Target: MafI family immunity protein

Target sequence: MINQRIYDFGRKFSGRLENSVIDGALNYIDYGESALAFEILCDHLLEHDVVLDSKEYDEIMELISHLGLDPERPPFIHLADLRI

Starting minibinder sequence: MSPKEREEASEELFRKTVLTFIEWMRRLVAYLRSQGSPNLDDLADQVADYIPILKAKLSKAENAEELKELIAEARNHLHAFLPKAKEIEREEQ

The predicted pose of the binder on its target:
């Protein structure tokens, strides 16, 4: 289920993002706004300069595709700057 | 939750998201002004001038669709400002 993938992905950032930040983004899933939840999570990754490994970056790209979002628009176009 | 209550709760969350972008822009203004660079001060003025425009649009938004469009607008502006800041900083080193 795409929503569970978004939840699981967001939880991986515990310790790198404050839990209140992660919870705030994931809360939008409960209102049927899964694409927005994911966009906001990525906004916070950029704001906090969270370093992404290759597996994390690949999961982001897969979620973008499954959600029907555009990888060439913000915030996604900038996420490559966070990759090791 | 009734359909009306769900719509109102969604709109509340969308408004909070716009307010989050406004706060990030305020932090950016404060950061840019603290650097002692006229070029970064000029950029800070551009960010600061946009904030009241975004606030006015937020106050006029009447539905979830308008709020989601405003989130996208705010995101695009923030991400236009941030690379400009980094470029100026790099050039001045």
């Amino acid at each position: 289920m795409i929503n569970q993938r978004i939840y699981d992905f967001g939880r991986k950032f515990s310790g790198r993002l404050e839990n209140s930040v992660i919870d705030g983004a994931l809360n939008y899933i409960d209102y049927g706004e899964s694409a927005l939840a994911f966009e906001i999570l990525c906004d916070h990754l950029l704001e906090h300069d969270v370093v992404l490994d290759s597996k994390e970056y690949d999961e982001i790209m897969e979620l973008i595709s499954h959600l029907g979002l555009d990888p060439e628009r913000p915030p996604f176009i900038h996420l490559a700057d966070l990759r090791i | 939750m009734s359909p009306k209550e769900r719509e109102e709760a969604s709109e509340e969350l969308f408004r909070k998201t716009v307010l989050t972008f406004i706060e990030w822009m305020r932090r950016l203004v404060a950061y840019l002004r603290s650097q002692g660079s006229p070029n970064l001060d000029d950029l800070a003025d551009q960010v600061a001038d946009y904030i009241p425009i975004l606030k006015a649009k937020l106050s006029k938004a009447e539905n979830a669709e308008e709020l989601k469009e405003l989130i996208a607008e705010a995101r695009n502006h923030l991400h236009a400002f941030l690379p400009k800041a980094k470029e100026i900083e790099r050039e001045e080193q």

All structures and effects on binding described here were predicted by computation, not measured.

## Variant 1: F14->D and I71->M

The edits F14->D in helix 1 and I71->M in helix 3 replaced two binder residues that lay against target L36, with F14 also touching target E33. The modelled interaction became far weaker, and the starting sequence remained the working design. No reliable binding position emerged. An aspartate beside a leucine and a glutamate may have traded hydrophobic contact for charge repulsion, although neither edit was tested alone.

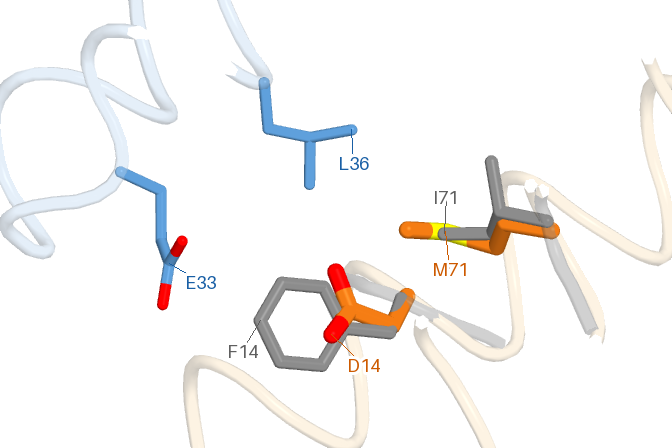
F14->D and I71->M overlaid on the earlier design's pose, with old side chains in gray, new ones in orange, and target E33 and L36 in blue. The close-ups each come from a single predicted structure, whose polar contacts are dashed; a bond that most other predictions lack is treated as absent in the text.

## Variant 2: F21->A

F21->A removed a helix 1 ring that rested on target D43. This weakened the modelled interaction and was not kept. Alanine made no lasting contact, and binder L13 and F14 lost contacts too. New hydrogen bonds elsewhere did not compensate, suggesting that the ring helped seat the helix.

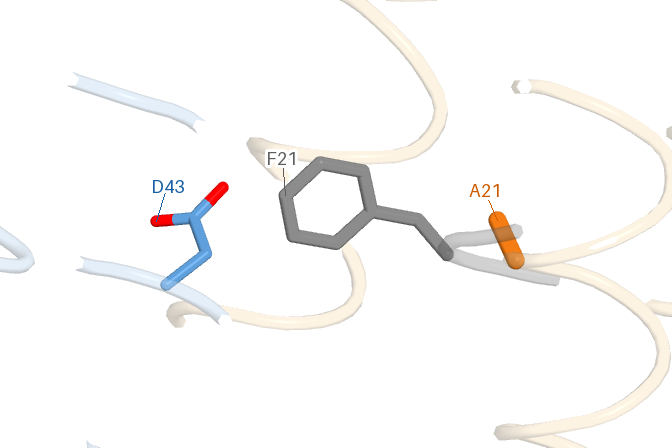
F21->A beside target D43.

## Variant 3: W24->F and A56->G

W24->F shrank a helix 1 ring that touched target D43, H44 and E47, while A56->G altered a helix 2 residue with no stable target contact. The pair gave a weaker modelled interaction and was dropped. Binder F24 reached only target E47, and binder R75 lost target P74 and P75. Either reduced packing or glycine's tendency to destabilize helices could have been responsible.

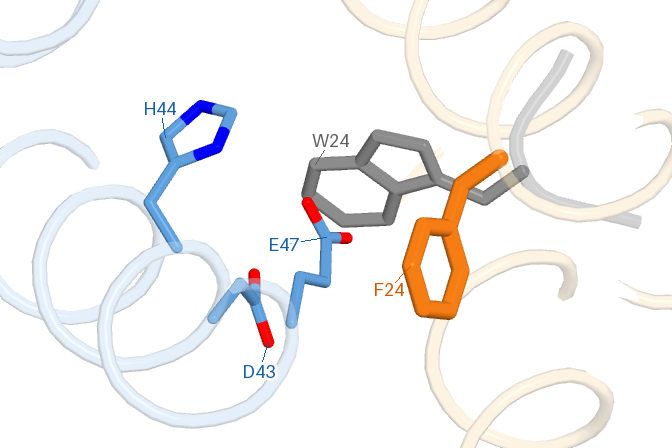
W24->F with target D43, H44 and E47.

## Variant 4: L13->Q and T17->D

L13->Q and T17->D changed neighboring turns of helix 1. Both original residues hydrogen-bonded to target Y28, the leucine through its backbone. L13 also packed against target Y28 and Y31, and T17 against target I40. The modelled interaction weakened sharply, so neither edit was retained. The binder could not be placed reliably, perhaps because an amide and a charge were costly to bury against this largely hydrophobic patch.

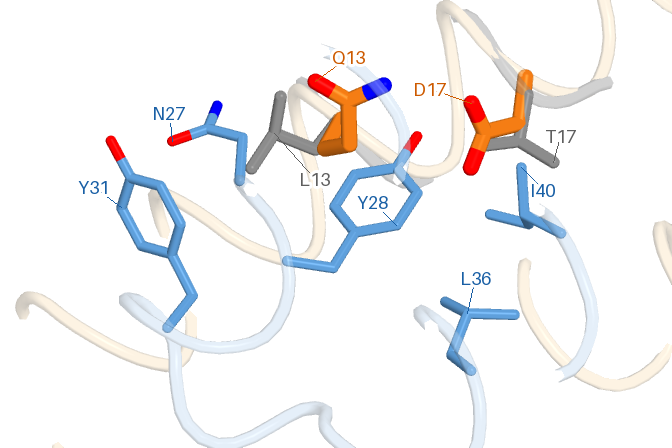
L13->Q and T17->D overlaid on the earlier design's pose, near target Y28, Y31 and I40.

## Variant 5: H79->Y

In helix 3, H79->Y replaced a histidine that contacted target L46, P74 and H78. The modelled interaction grew stronger, and this variant became the working design. Tyrosine kept those partners, added packing against target D43 and P75, and hydrogen-bonded to D43. Its larger ring probably filled the site better while bringing a hydroxyl within reach of the carboxylate.

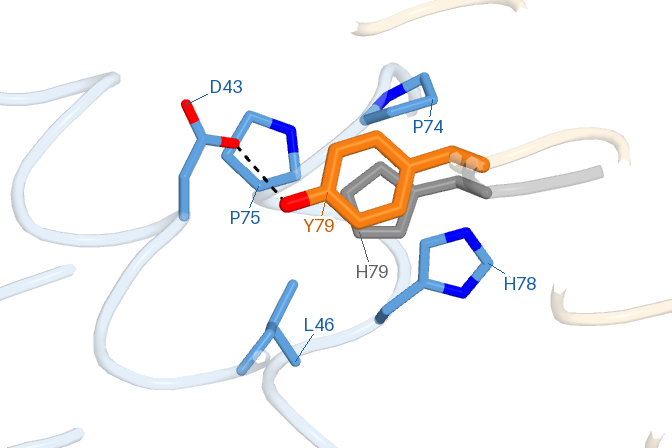
H79->Y among target D43, L46, P74, P75 and H78.

## Variant 6: F14->W and F21->R

F14->W enlarged a ring then touching target Y28, E33 and L36, and F21->R replaced the ring on target D43. A much weaker modelled interaction left the working design unchanged. Tryptophan kept the same partners and arginine formed a salt bridge with D43, but binder I71 lost target L36 and binder W24 lost target H44. Crowding at position 14 or loss of the ring at 21 may have outweighed the charge pairing.

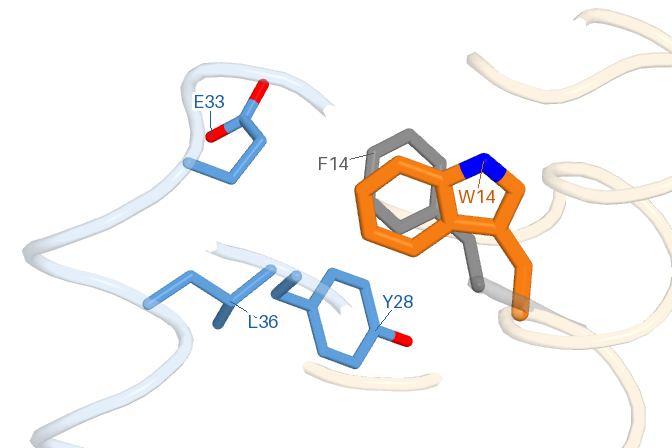
F14->W near target Y28, E33 and L36.

## Variant 7: S10->F

S10->F put a phenyl ring in place of a small helix 1 side chain that touched target Y31. The modelled interaction became far stronger, and the edit was carried forward. The ring spanned target Y28, Y31 and E33, although binder A9 lost its contact with Y31 and binder F14 its contact with E33. Phenylalanine likely buried aromatic surface that serine was too small to cover.

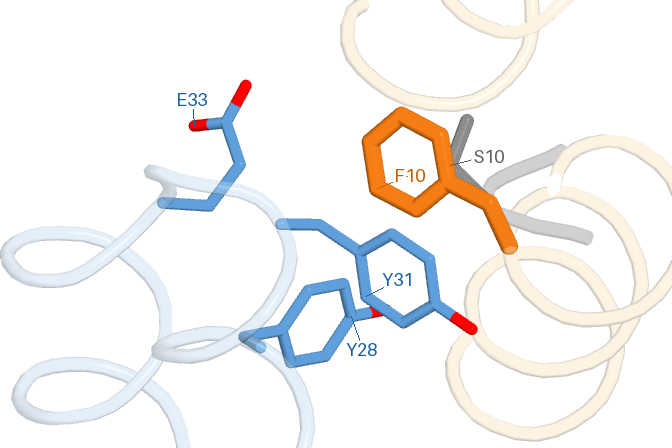
S10->F with target Y28, Y31 and E33.

## Variant 8: L13->Y and F21->Y

L13->Y replaced a leucine lying against target G24, N27, Y28 and Y31, while F21->Y added a hydroxyl to the ring on target I40 and D43. Together they greatly weakened the modelled interaction and were discarded. Binder Y13 hydrogen-bonded to the backbone of target D23 and G24, and binder Y21 to target D43. However, Y21 no longer touched I40, and binder R6 and F10 lost contacts. Accommodating the tyrosines may have displaced helix 1.

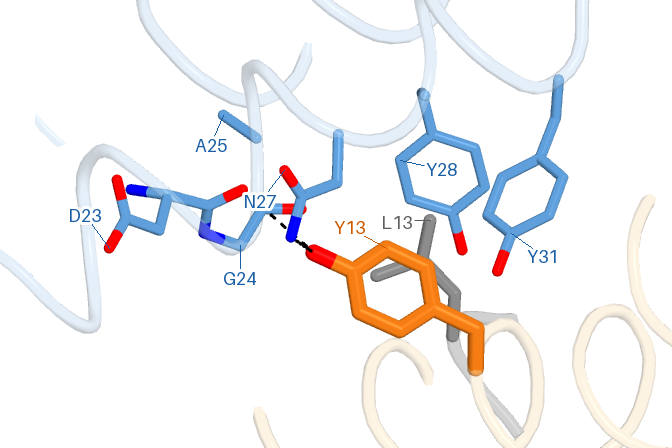
L13->Y near target D23, G24, N27, Y28 and Y31.

## Variant 9: I71->Y and N76->W

I71->Y and N76->W enlarged two helix 3 residues. The isoleucine had only grazed target Y28, L36 and I40, and the asparagine target R73. The modelled interaction was essentially unchanged, and the pair was not adopted. Tyrosine settled against L36 and I40, while tryptophan found no steady partner. Contacts gained and lost elsewhere may have balanced out.

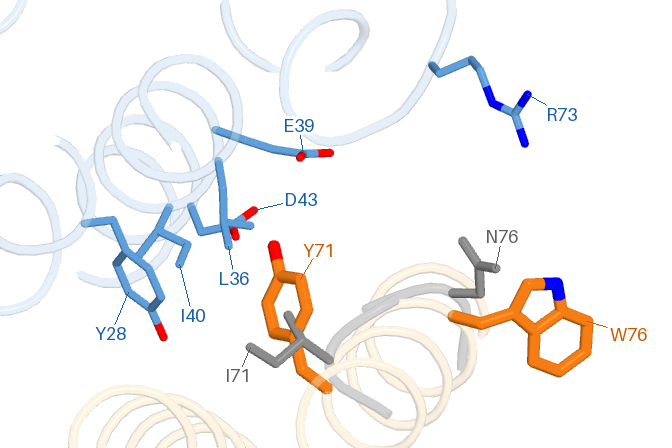
I71->Y and N76->W with target Y28, L36, I40 and R73.

## Variant 10: W24->F

W24->F, this time alone, replaced the tryptophan against target D43, H44 and E47. The modelled interaction held steady, and the working design kept W24. Phenylalanine reached all three partners, so a smaller ring apparently sufficed. This pointed toward A56->G as the liability in variant 3, though the working design had changed since then.

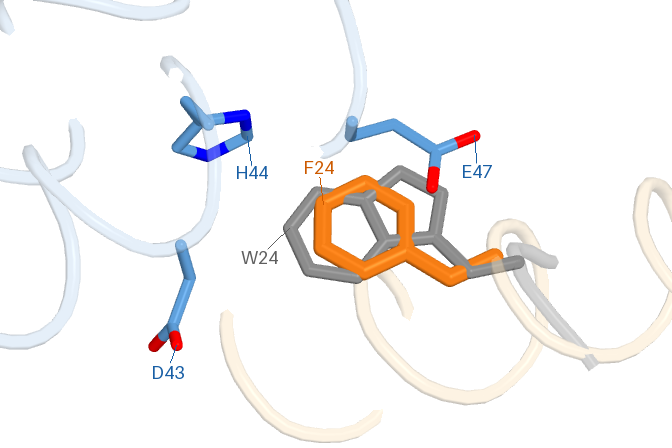
W24->F beside target D43, H44 and E47.

## Variant 11: R27->K

R27->K shortened a helix 1 side chain that formed a salt bridge with target E47. Little changed in the strength of the modelled interaction, and arginine stayed. Lysine only brushed E47, suggesting that the bridge contributed little.

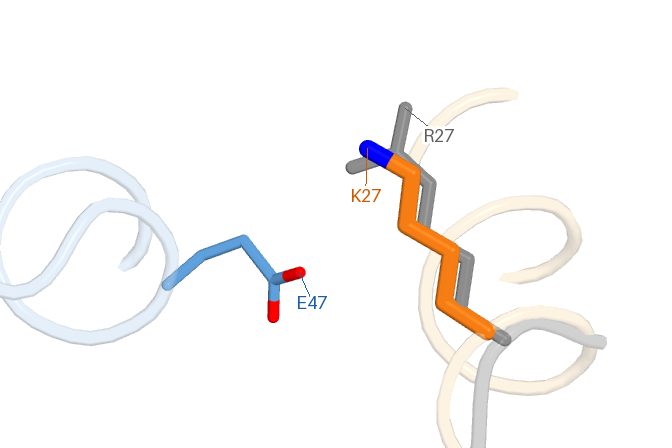
R27->K beside target E47.

## Variant 12: W24->N

W24->N substituted a small amide for the ring covering target D43, H44 and E47. The modelled interaction remained about as strong, and the edit was set aside. Asparagine touched only E47, and binder K68 stopped packing against target E33. Broad coverage from position 24 therefore seemed dispensable in this background.

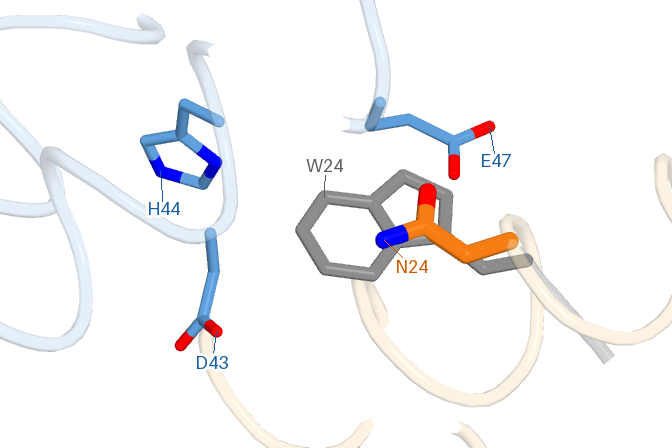
W24->N with target D43, H44 and E47.

## Variant 13: R6->I

Early in helix 1, R6->I replaced an arginine that hydrogen-bonded to the backbone of target D30 and leaned on target Y31. The modelled interaction weakened, so arginine was retained. Isoleucine still touched Y31, but its side chain could not donate a hydrogen bond, which probably explained the loss.

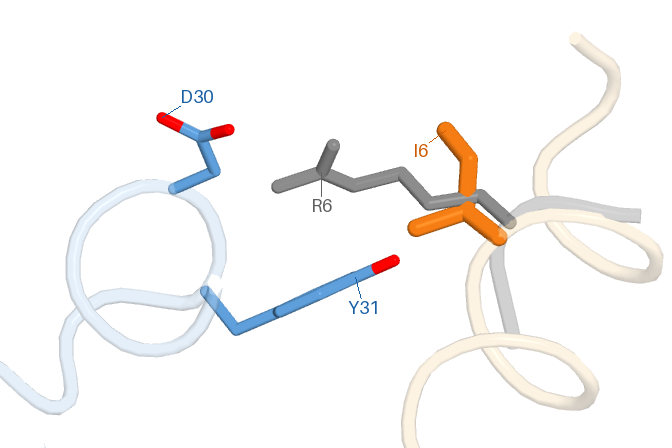
R6->I near target D30 and Y31.

## Variant 14: F10->Y

F10->Y added a hydroxyl to the ring spanning target Y28, Y31 and E33. With no appreciable change in the modelled interaction, the working design kept phenylalanine. Tyrosine gained a hydrogen bond to E33 but gave up packing against Y28, apparently an even exchange.

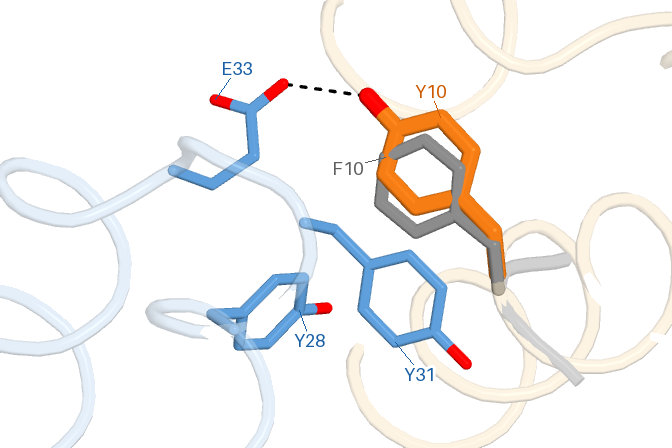
F10->Y with target Y28, Y31 and E33.

## Variant 15: W24->R and Y79->V

W24->R replaced the ring on target D43, H44 and E47. Y79->V replaced the tyrosine that hydrogen-bonded to D43 and lay among target L46, P74, P75 and H78. The modelled interaction was far weaker, and both edits were dropped. Arginine touched H44 and formed a salt bridge with E47, while valine kept only packing against D43 and P74. Distant binder R6 and F10 also lost contacts. Given the earlier tolerance at position 24, losing the tyrosine was the likelier cause, though it was not isolated.

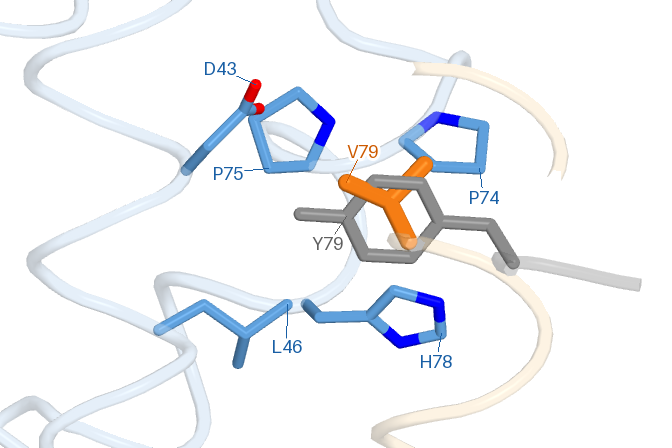
Y79->V among target D43, L46, P74, P75 and H78.

## Variant 16: F14->L and P83->D

F14->L trimmed a side chain resting on target Y28 and L36, and P83->D replaced a helix 3 proline with no stable target contact. The pair strengthened the modelled interaction and entered the working design. Leucine packed against Y28 and hydrogen-bonded to it through the binder backbone, while aspartate only skimmed target H78. Binder R75 gained packing against target E39 and D43, and binder L13 lost target G24. A better fit at 14 or a more regular helix without proline could each have contributed.

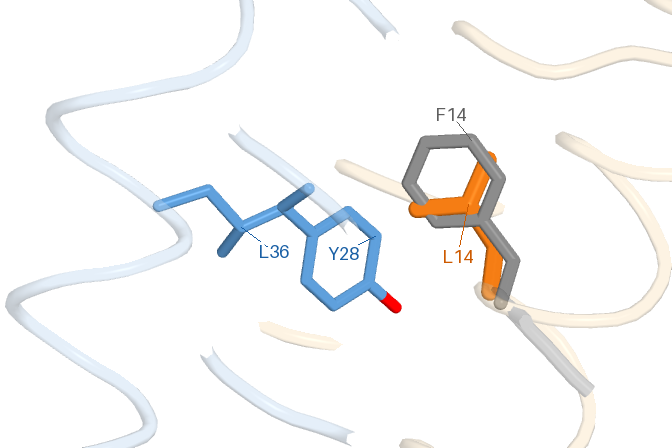
F14->L near target Y28 and L36.

## Final design and predicted preferences

Variant 16 was the best design, carrying S10->F, F14->L, H79->Y and P83->D. Its modelled interaction was far stronger than that of the start, and its interface was predicted with confidence.

Final sequence: MSPKEREEAFEELLRKTVLTFIEWMRRLVAYLRSQGSPNLDDLADQVADYIPILKAKLSKAENAEELKELIAEARNHLYAFLDKAKEIEREEQ

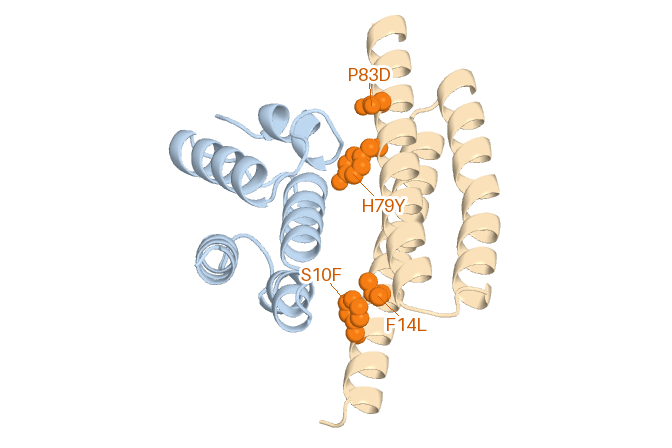
The final complex, with the target in pale blue, the binder in pale orange and side chains that differ from the start as orange spheres.

The predictions favored an aromatic anchor on each contacting helix: phenylalanine or tyrosine at binder position 10, against the target patch around Y31, and tyrosine at 79, between target D43, L46 and the P74–H78 stretch. They also favored arginine at 6, reaching the target backbone, and phenylalanine at 21, over target I40 and D43. Binder L13, L14 and T17 gathered around target Y28, while binder K68, R75 and K86 paired with acidic target residues, though none of these was tested individually.

Positions 24 and 27 tolerated the single edits tried. The predictions disfavored removing the ring at 21 or the hydrogen-bond donor at 6. On the less direct evidence of paired edits, they also argued against acidic residues at 14 or 17, glutamine or tyrosine at 13, tryptophan at 14, and a small side chain at 79, even when the variant gained hydrogen bonds or salt bridges.